# Editing a minibinder against a Lactococcus DUF2969 protein

A tyrosine at the start of a helix was the most distinctive residue of the site studied here, on a DUF2969 domain-containing protein from Lactococcus. The binder was an 87-residue minibinder.

Target sequence: MSKKKETEIQISDSKDGVILTVGKKKVAEIKNITDETTSEETFEVLVNGKYIKTMKNYPEALEEAIKTYNLAL

Starting binder sequence: SIKIIINLNGITETIILKDDKPQSVERAKEIIKIAEELAEKKGSEELKKAGESQKKALEKYQRGELSPVDFGLQQVEVIALILKYLN

Structure prediction before any mutation:
Amino acid sequence: MSKKKETEIQISDSKDGVILTVGKKKVAEIKNITDETTSEETFEVLVNGKYIKTMKNYPEALEEAIKTYNLAL
Amino acid sequence: SIKIIINLNGITETIILKDDKPQSVERAKEIIKIAEELAEKKGSEELKKAGESQKKALEKYQRGELSPVDFGLQQVEVIALILKYLN
């Protein structure tokens, strides 16, 4: 069993929201979707290109993306 | 261990999520103060609640009821939210 290794996750802006990057590979994405009529924001969480869930709370969406990716390691 | 590097709005913050690396209590207090002041300036209930939640998390962390990794994750969330409101 290998020892704990250091994983660097970069969280940065994109055109559609926020991306999580490891070593230049996009590993997760939070897509900010705003209803143009109601101005409500929702946040789609994708990890490794797969849709996980949609959330109404940005901090929770970010935590979900980090935790889901970390569990997939 | 996980190192989280937040690059939002041209501002960079780094948080290390490692069980044997304590989070800075002084930095945490600074982050809470920033969240509270920005919430009032912007009229953001979302950010105000985030600041209140982080105060409680810091108290738990100082009592040893919250691990450095779990507290660090909450710090990442609050910092990301602060940066969202800074543009």
């Amino acid at each position: 069993m290998s020892k704990k290794k250091e994983t660097e996750i970069q969280i940065s802006d994109s055109k559609d929201g926020v991306i999580l990057t490891v070593g230049k590979k996009k590993v997760a994405e939070i897509k900010n979707i705003t209803d143009e009529t109601t101005s409500e924001e929702t946040f789609e969480v994708l990890v490794n290109g797969k849709y996980i869930k949609t959330m109404k709370n940005y901090p929770e969406a970010l935590e979900e993306a980090i935790k889901t990716y970390n569990l997939a390691l | 261990s996980i190192k989280i590097i937040i690059n939002l709005n041209g501002i960079t913050e780094t948080i290390i999520l490692k069980d044997d690396k304590p989070q800075s209590v002084e930095r945490a207090k600074e982050i809470i103060k920033i969240a509270e002041e920005l919430a009032e300036k912007k009229g953001s209930e979302e950010l105000k609640k985030a600041g209140e939640s982080q105060k409680k998390a810091l108290e738990k962390y100082q009592r040893g009821e919250l691990s450095p990794v779990d507290f660090g994750l909450q710090q990442v969330e609050v910092i990301a939210l602060i940066l969202k409101y800074l543009n």

All structures and effects on binding were computational predictions, not measurements. Each mutant was made from the best design so far, called the template, and compared with it.

## 1. A80E

Our calculations indicated that A80E disfavored complex formation with the target. Neither design could be placed reliably on the target, so no contacts explained the result. Burying a charge is costly, and this position in the binder's third helix may have needed to stay nonpolar. Ala80 was retained.

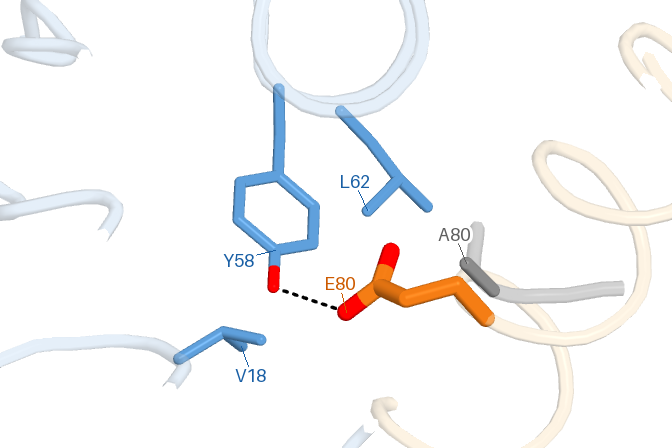
A80E near target Val18, Tyr58 and Leu62, with the old side chain in gray, the new one in orange and target residues in blue. Here and below, any dashes link polar atoms that lie close in one sampled model; some don't hold up in repeat predictions, and the text doesn't count them.

## 2. N7H

The modelled interface after N7H was plausibly as stable as before. The edit exchanged an amide in the binder's first strand for a polar ring. The binding pose was uncertain with either, and the template kept Asn7.

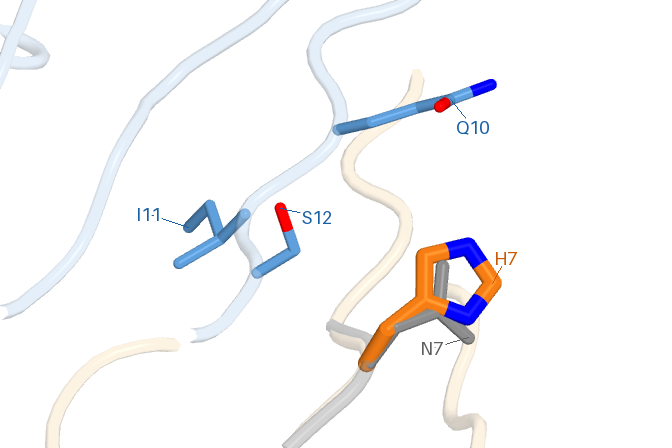
N7H with target Gln10, Ile11 and Ser12.

## 3. A80I

The prediction flagged A80I as probably indistinguishable from the template. There was still no dependable pose, but the contrast with glutamate suggested that binder position 80 tolerated nonpolar bulk better than charge. The edit was not kept.

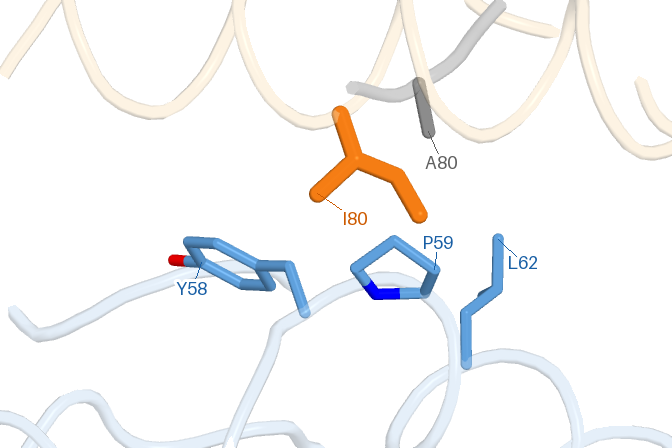
A80I with target Tyr58, Pro59 and Leu62.

## 4. S1E

On this prediction, S1E would make binding no different. It put an acidic side chain at the start of the binder's first strand, with no trustworthy contacts to compare before and after. Ser1 stayed.

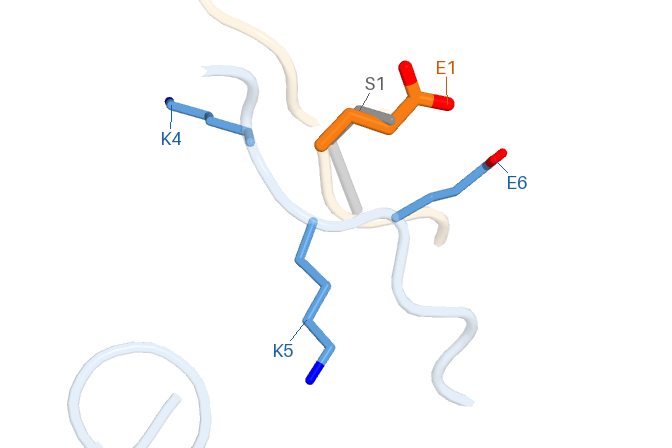
S1E with target Lys4, Lys5 and Glu6.

## 5. A80N

Predicted binding strength for the A80N mutant seemed lower than for the template, and the edit was dropped. The pose remained unresolved. However, asparagine is polar without being charged, so the three substitutions together implied that binder position 80 disliked polarity more than size.

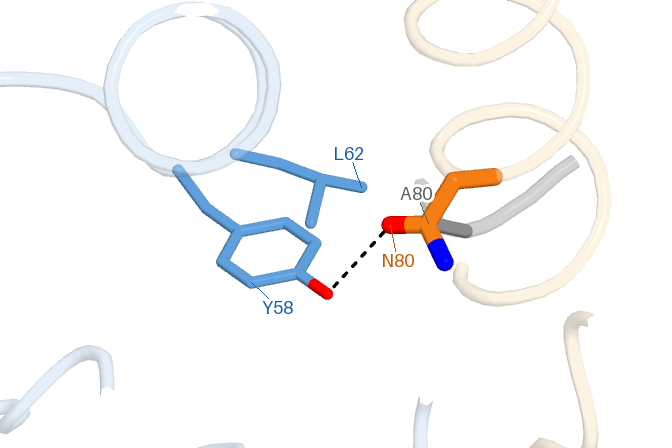
A80N with target Tyr58 and Leu62.

## 6. I4T

Our calculations indicated that I4T worked against complex formation. Threonine keeps the branched shape that suits a strand, but is smaller and carries a hydroxyl. Contacts could not be assigned, so a loss of hydrophobic surface on the binder's first strand was only a possible cause. Ile4 remained.

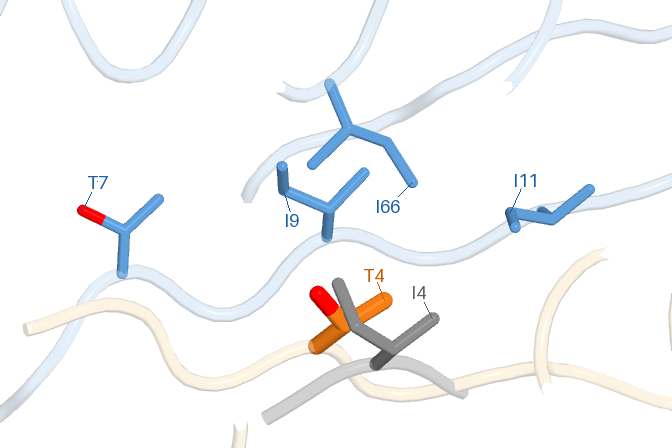
I4T with target Thr7, Ile9, Ile11 and Ile66.

## 7. L8F

After L8F, the computed interface was plausibly as stable as the template's. An aromatic ring kept this position in the binder's first strand hydrophobic, but did not settle how the binder docked. The template was unchanged.

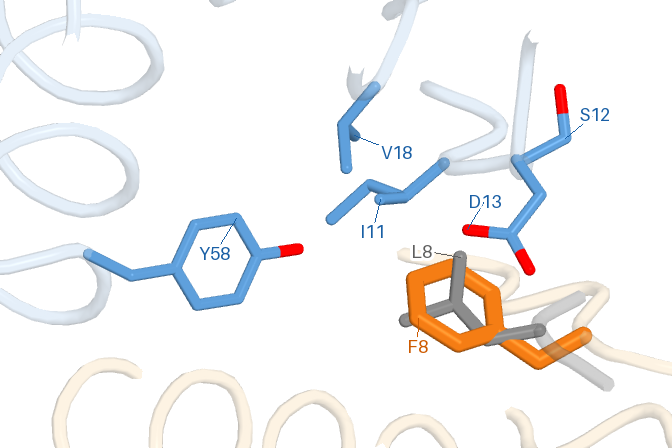
L8F with target Ile11, Ser12, Asp13, Val18 and Tyr58.

## 8. L8Y+D19Q

L8Y+D19Q was flagged in the prediction as probably looser than the template. It placed a phenol on the binder's first strand and removed a negative charge from a loop. Without a reliable pose or a test of either edit alone, the loss could not be traced to one of them. Both were discarded.

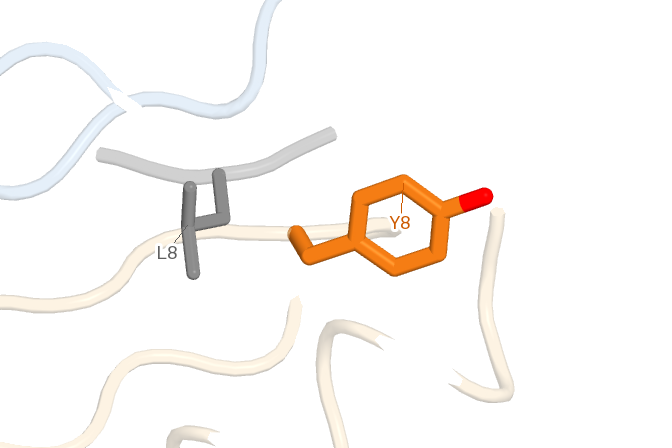
L8Y, with the old binder laid onto the new pose and no target residue near enough to draw.

## 9. D19N

By this prediction, D19N would leave binding about the same. Binder Asp19 had no assignable contacts, and the neutral Asn19 made no lasting contact with the target. The charge at this loop position appeared to matter little, and the edit was not adopted.

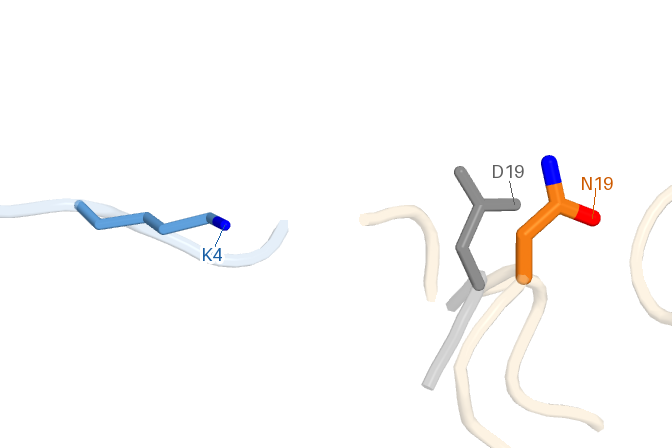
D19N with target Lys4.

## 10. I2M

Computed binding strength for the I2M mutant seemed higher than for the template. With Ile2, the binder's placement had been uncertain. Now Met2, in its first strand, lay against target Ile9, Ile66 and Asn70.

Methionine is longer and more flexible than isoleucine, which may have let it reach between the target's strand and helix. This mutant became the template.

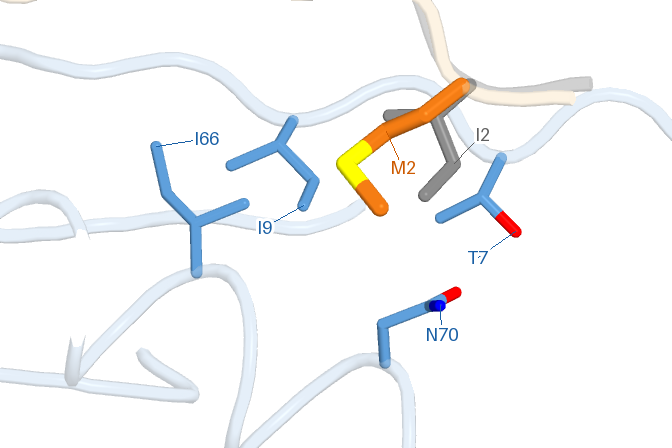
I2M with target Thr7, Ile9, Ile66 and Asn70.

## 11. K18D

Our calculations indicated that K18D favored complex formation. Neither lysine nor aspartate at this binder loop position held a persistent contact with the target, so contacts did not explain the gain. An acid may have better suited the target's lysine-rich N-terminus, since charges can attract without touching. K18D was carried forward.

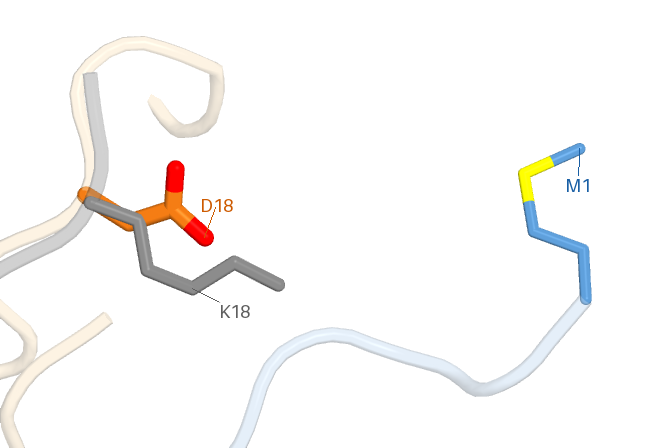
K18D with target Met1.

## 12. Q74K

The modelled interface after Q74K was plausibly more stable. Neither Gln74 nor Lys74, in the binder's third helix, consistently touched the target, which left the cause open. One possibility was longer-range attraction to the glutamates of the target's helix. The edit joined the template.

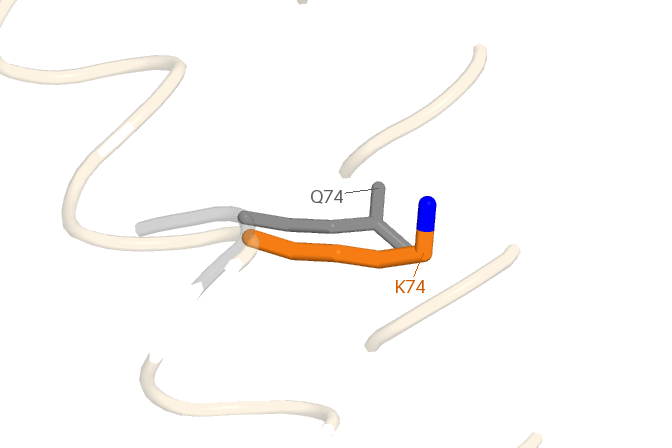
Q74K, with no target residue close enough to be shown.

## 13. L81I

The prediction marked L81I as probably looser than the template. Leu81, in the binder's third helix, had grazed target Tyr58 and Pro59. Ile81 rested against Pro59 alone, while binder Met2 regained a contact with target Ile66 that had lapsed in the template.

These contacts did not clearly account for the loss. Isoleucine branches near the backbone and may have suited the helix less well. Leu81 was kept.

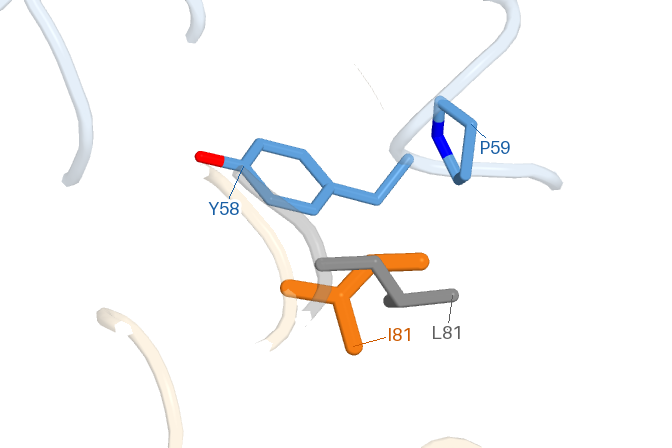
L81I with target Tyr58 and Pro59.

## 14. N9L

On this prediction, N9L would make binding weaker. The backbone of Asn9, in a binder loop, had hydrogen-bonded to target Asp13, whereas Leu9 found no stable partner. Binder Ile5 gained packing against target Glu8, but binder Leu8 and Leu73 lost theirs against target Ile11 and Glu63, respectively. A salt bridge that the template had by then formed between binder Asp18 and target Lys4 also disappeared.

Asparagine readily adopts turn conformations that strain leucine, so it may have shaped the loop to present its backbone to the target. The template kept Asn9.

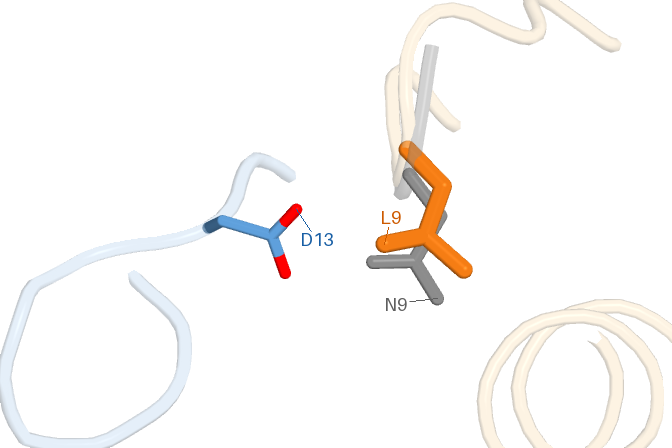
N9L with target Asp13.

## 15. S53K+E77G

Predicted binding strength for the S53K+E77G mutant seemed far higher than for the template. In the binder's second helix, Ser53 had made no regular contact, while Lys53 formed a salt bridge with target Glu60. In the third helix, Glu77 had pressed against target Pro59 and Glu63, bringing negative charges close together. Gly77 only brushed target Pro59 and Leu62.

Elsewhere, binder Lys74 gained a salt bridge with target Glu63, and binder Ile4 and Val76 settled against target Ile66 and Leu62, respectively. Removing the glutamate may have relieved both repulsion and crowding, while the new lysine added attraction. Neither edit was tested alone, so the credit belonged to the pair, and both entered the template.

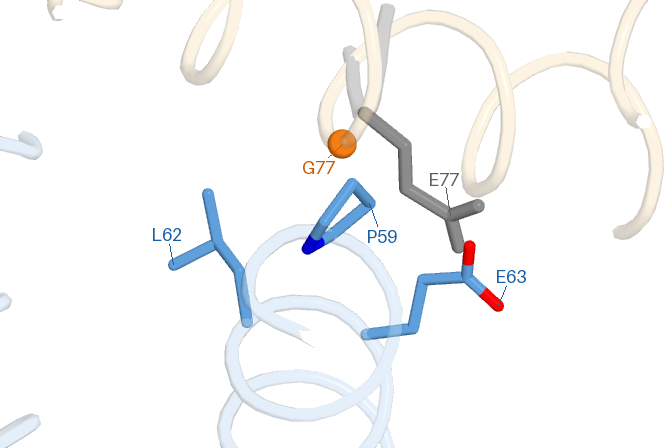
E77G with target Pro59, Leu62 and Glu63.

## 16. S1M+G77A

Our calculations indicated that S1M+G77A disfavored complex formation. Binder Met1 preserved the backbone hydrogen bonds that Ser1 had made with target Lys5 and Thr7, and added packing against Glu6. Binder Ala77 leaned on target Pro59 and Glu63, where glycine had only skimmed Pro59 and Leu62.

Binder Met2 shifted from target Ile9 to Ile66, and binder Ile4 and Val76 lost their contacts with target Ile66 and Leu62. Those last contacts had also been absent with Glu77, suggesting that even a methyl group could hold the helices apart, although S1M could have contributed. Neither edit was kept.

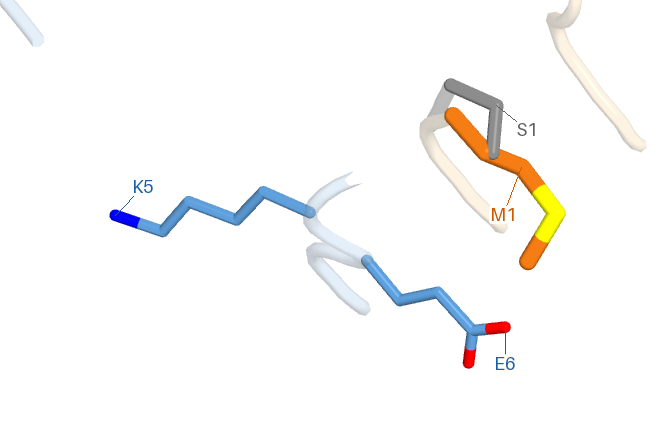
S1M with target Lys5 and Glu6.

## What this target wants from a binder

The best design was mutant 15, which carried I2M+K18D+S53K+Q74K+E77G. It had a confidently modelled interface and was predicted to bind far better than the starting design.

Final binder sequence: SMKIIINLNGITETIILDDDKPQSVERAKEIIKIAEELAEKKGSEELKKAGEKQKKALEKYQRGELSPVDFGLKQVGVIALILKYLN

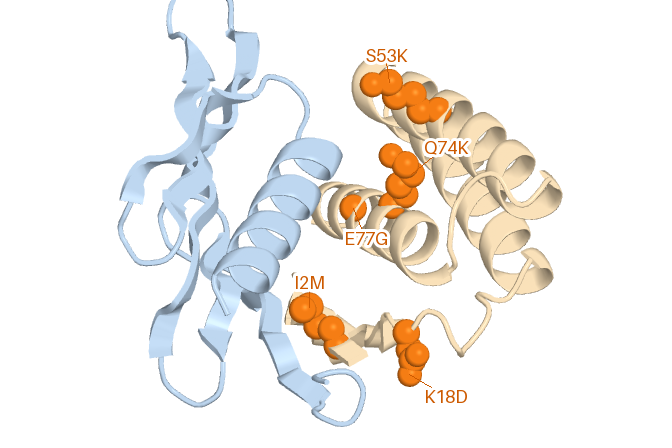
The final complex, with the target in pale blue, the binder in pale orange and side chains that differ from the start as orange spheres.

The predictions favored a binder that paired a strand with the target's strand and laid a helix against its helix. The backbones of binder residues 1, 3, 5 and 7 hydrogen-bonded along target Lys5, Thr7, Ile9 and Ile11, and binder Lys3 formed a salt bridge with target Glu8. A flexible methionine at position 2 and a hydrophobic isoleucine at 4 together covered target Ile9, Ile11, Ile66 and Asn70. Asparagine was preferred at 9, beside target Asp13.

Against the target's helix, the predictions favored nonpolar packing bordered by positive charge. Binder Leu73, Val76, Ala80 and Leu81 covered the surface running from target Tyr58 to Lys67. Binder Lys53, Lys74 and Lys84 paired with target Glu60, Glu63 and Glu41, respectively. Glycine at 77 appeared to permit a close approach, and aspartate at 18 helped without a lasting contact.

The predictions argued against polar side chains at binder positions 4 and 80, leucine at 9 and isoleucine at 81. They also suggested avoiding acid or added bulk at 77, though that evidence came only from paired edits.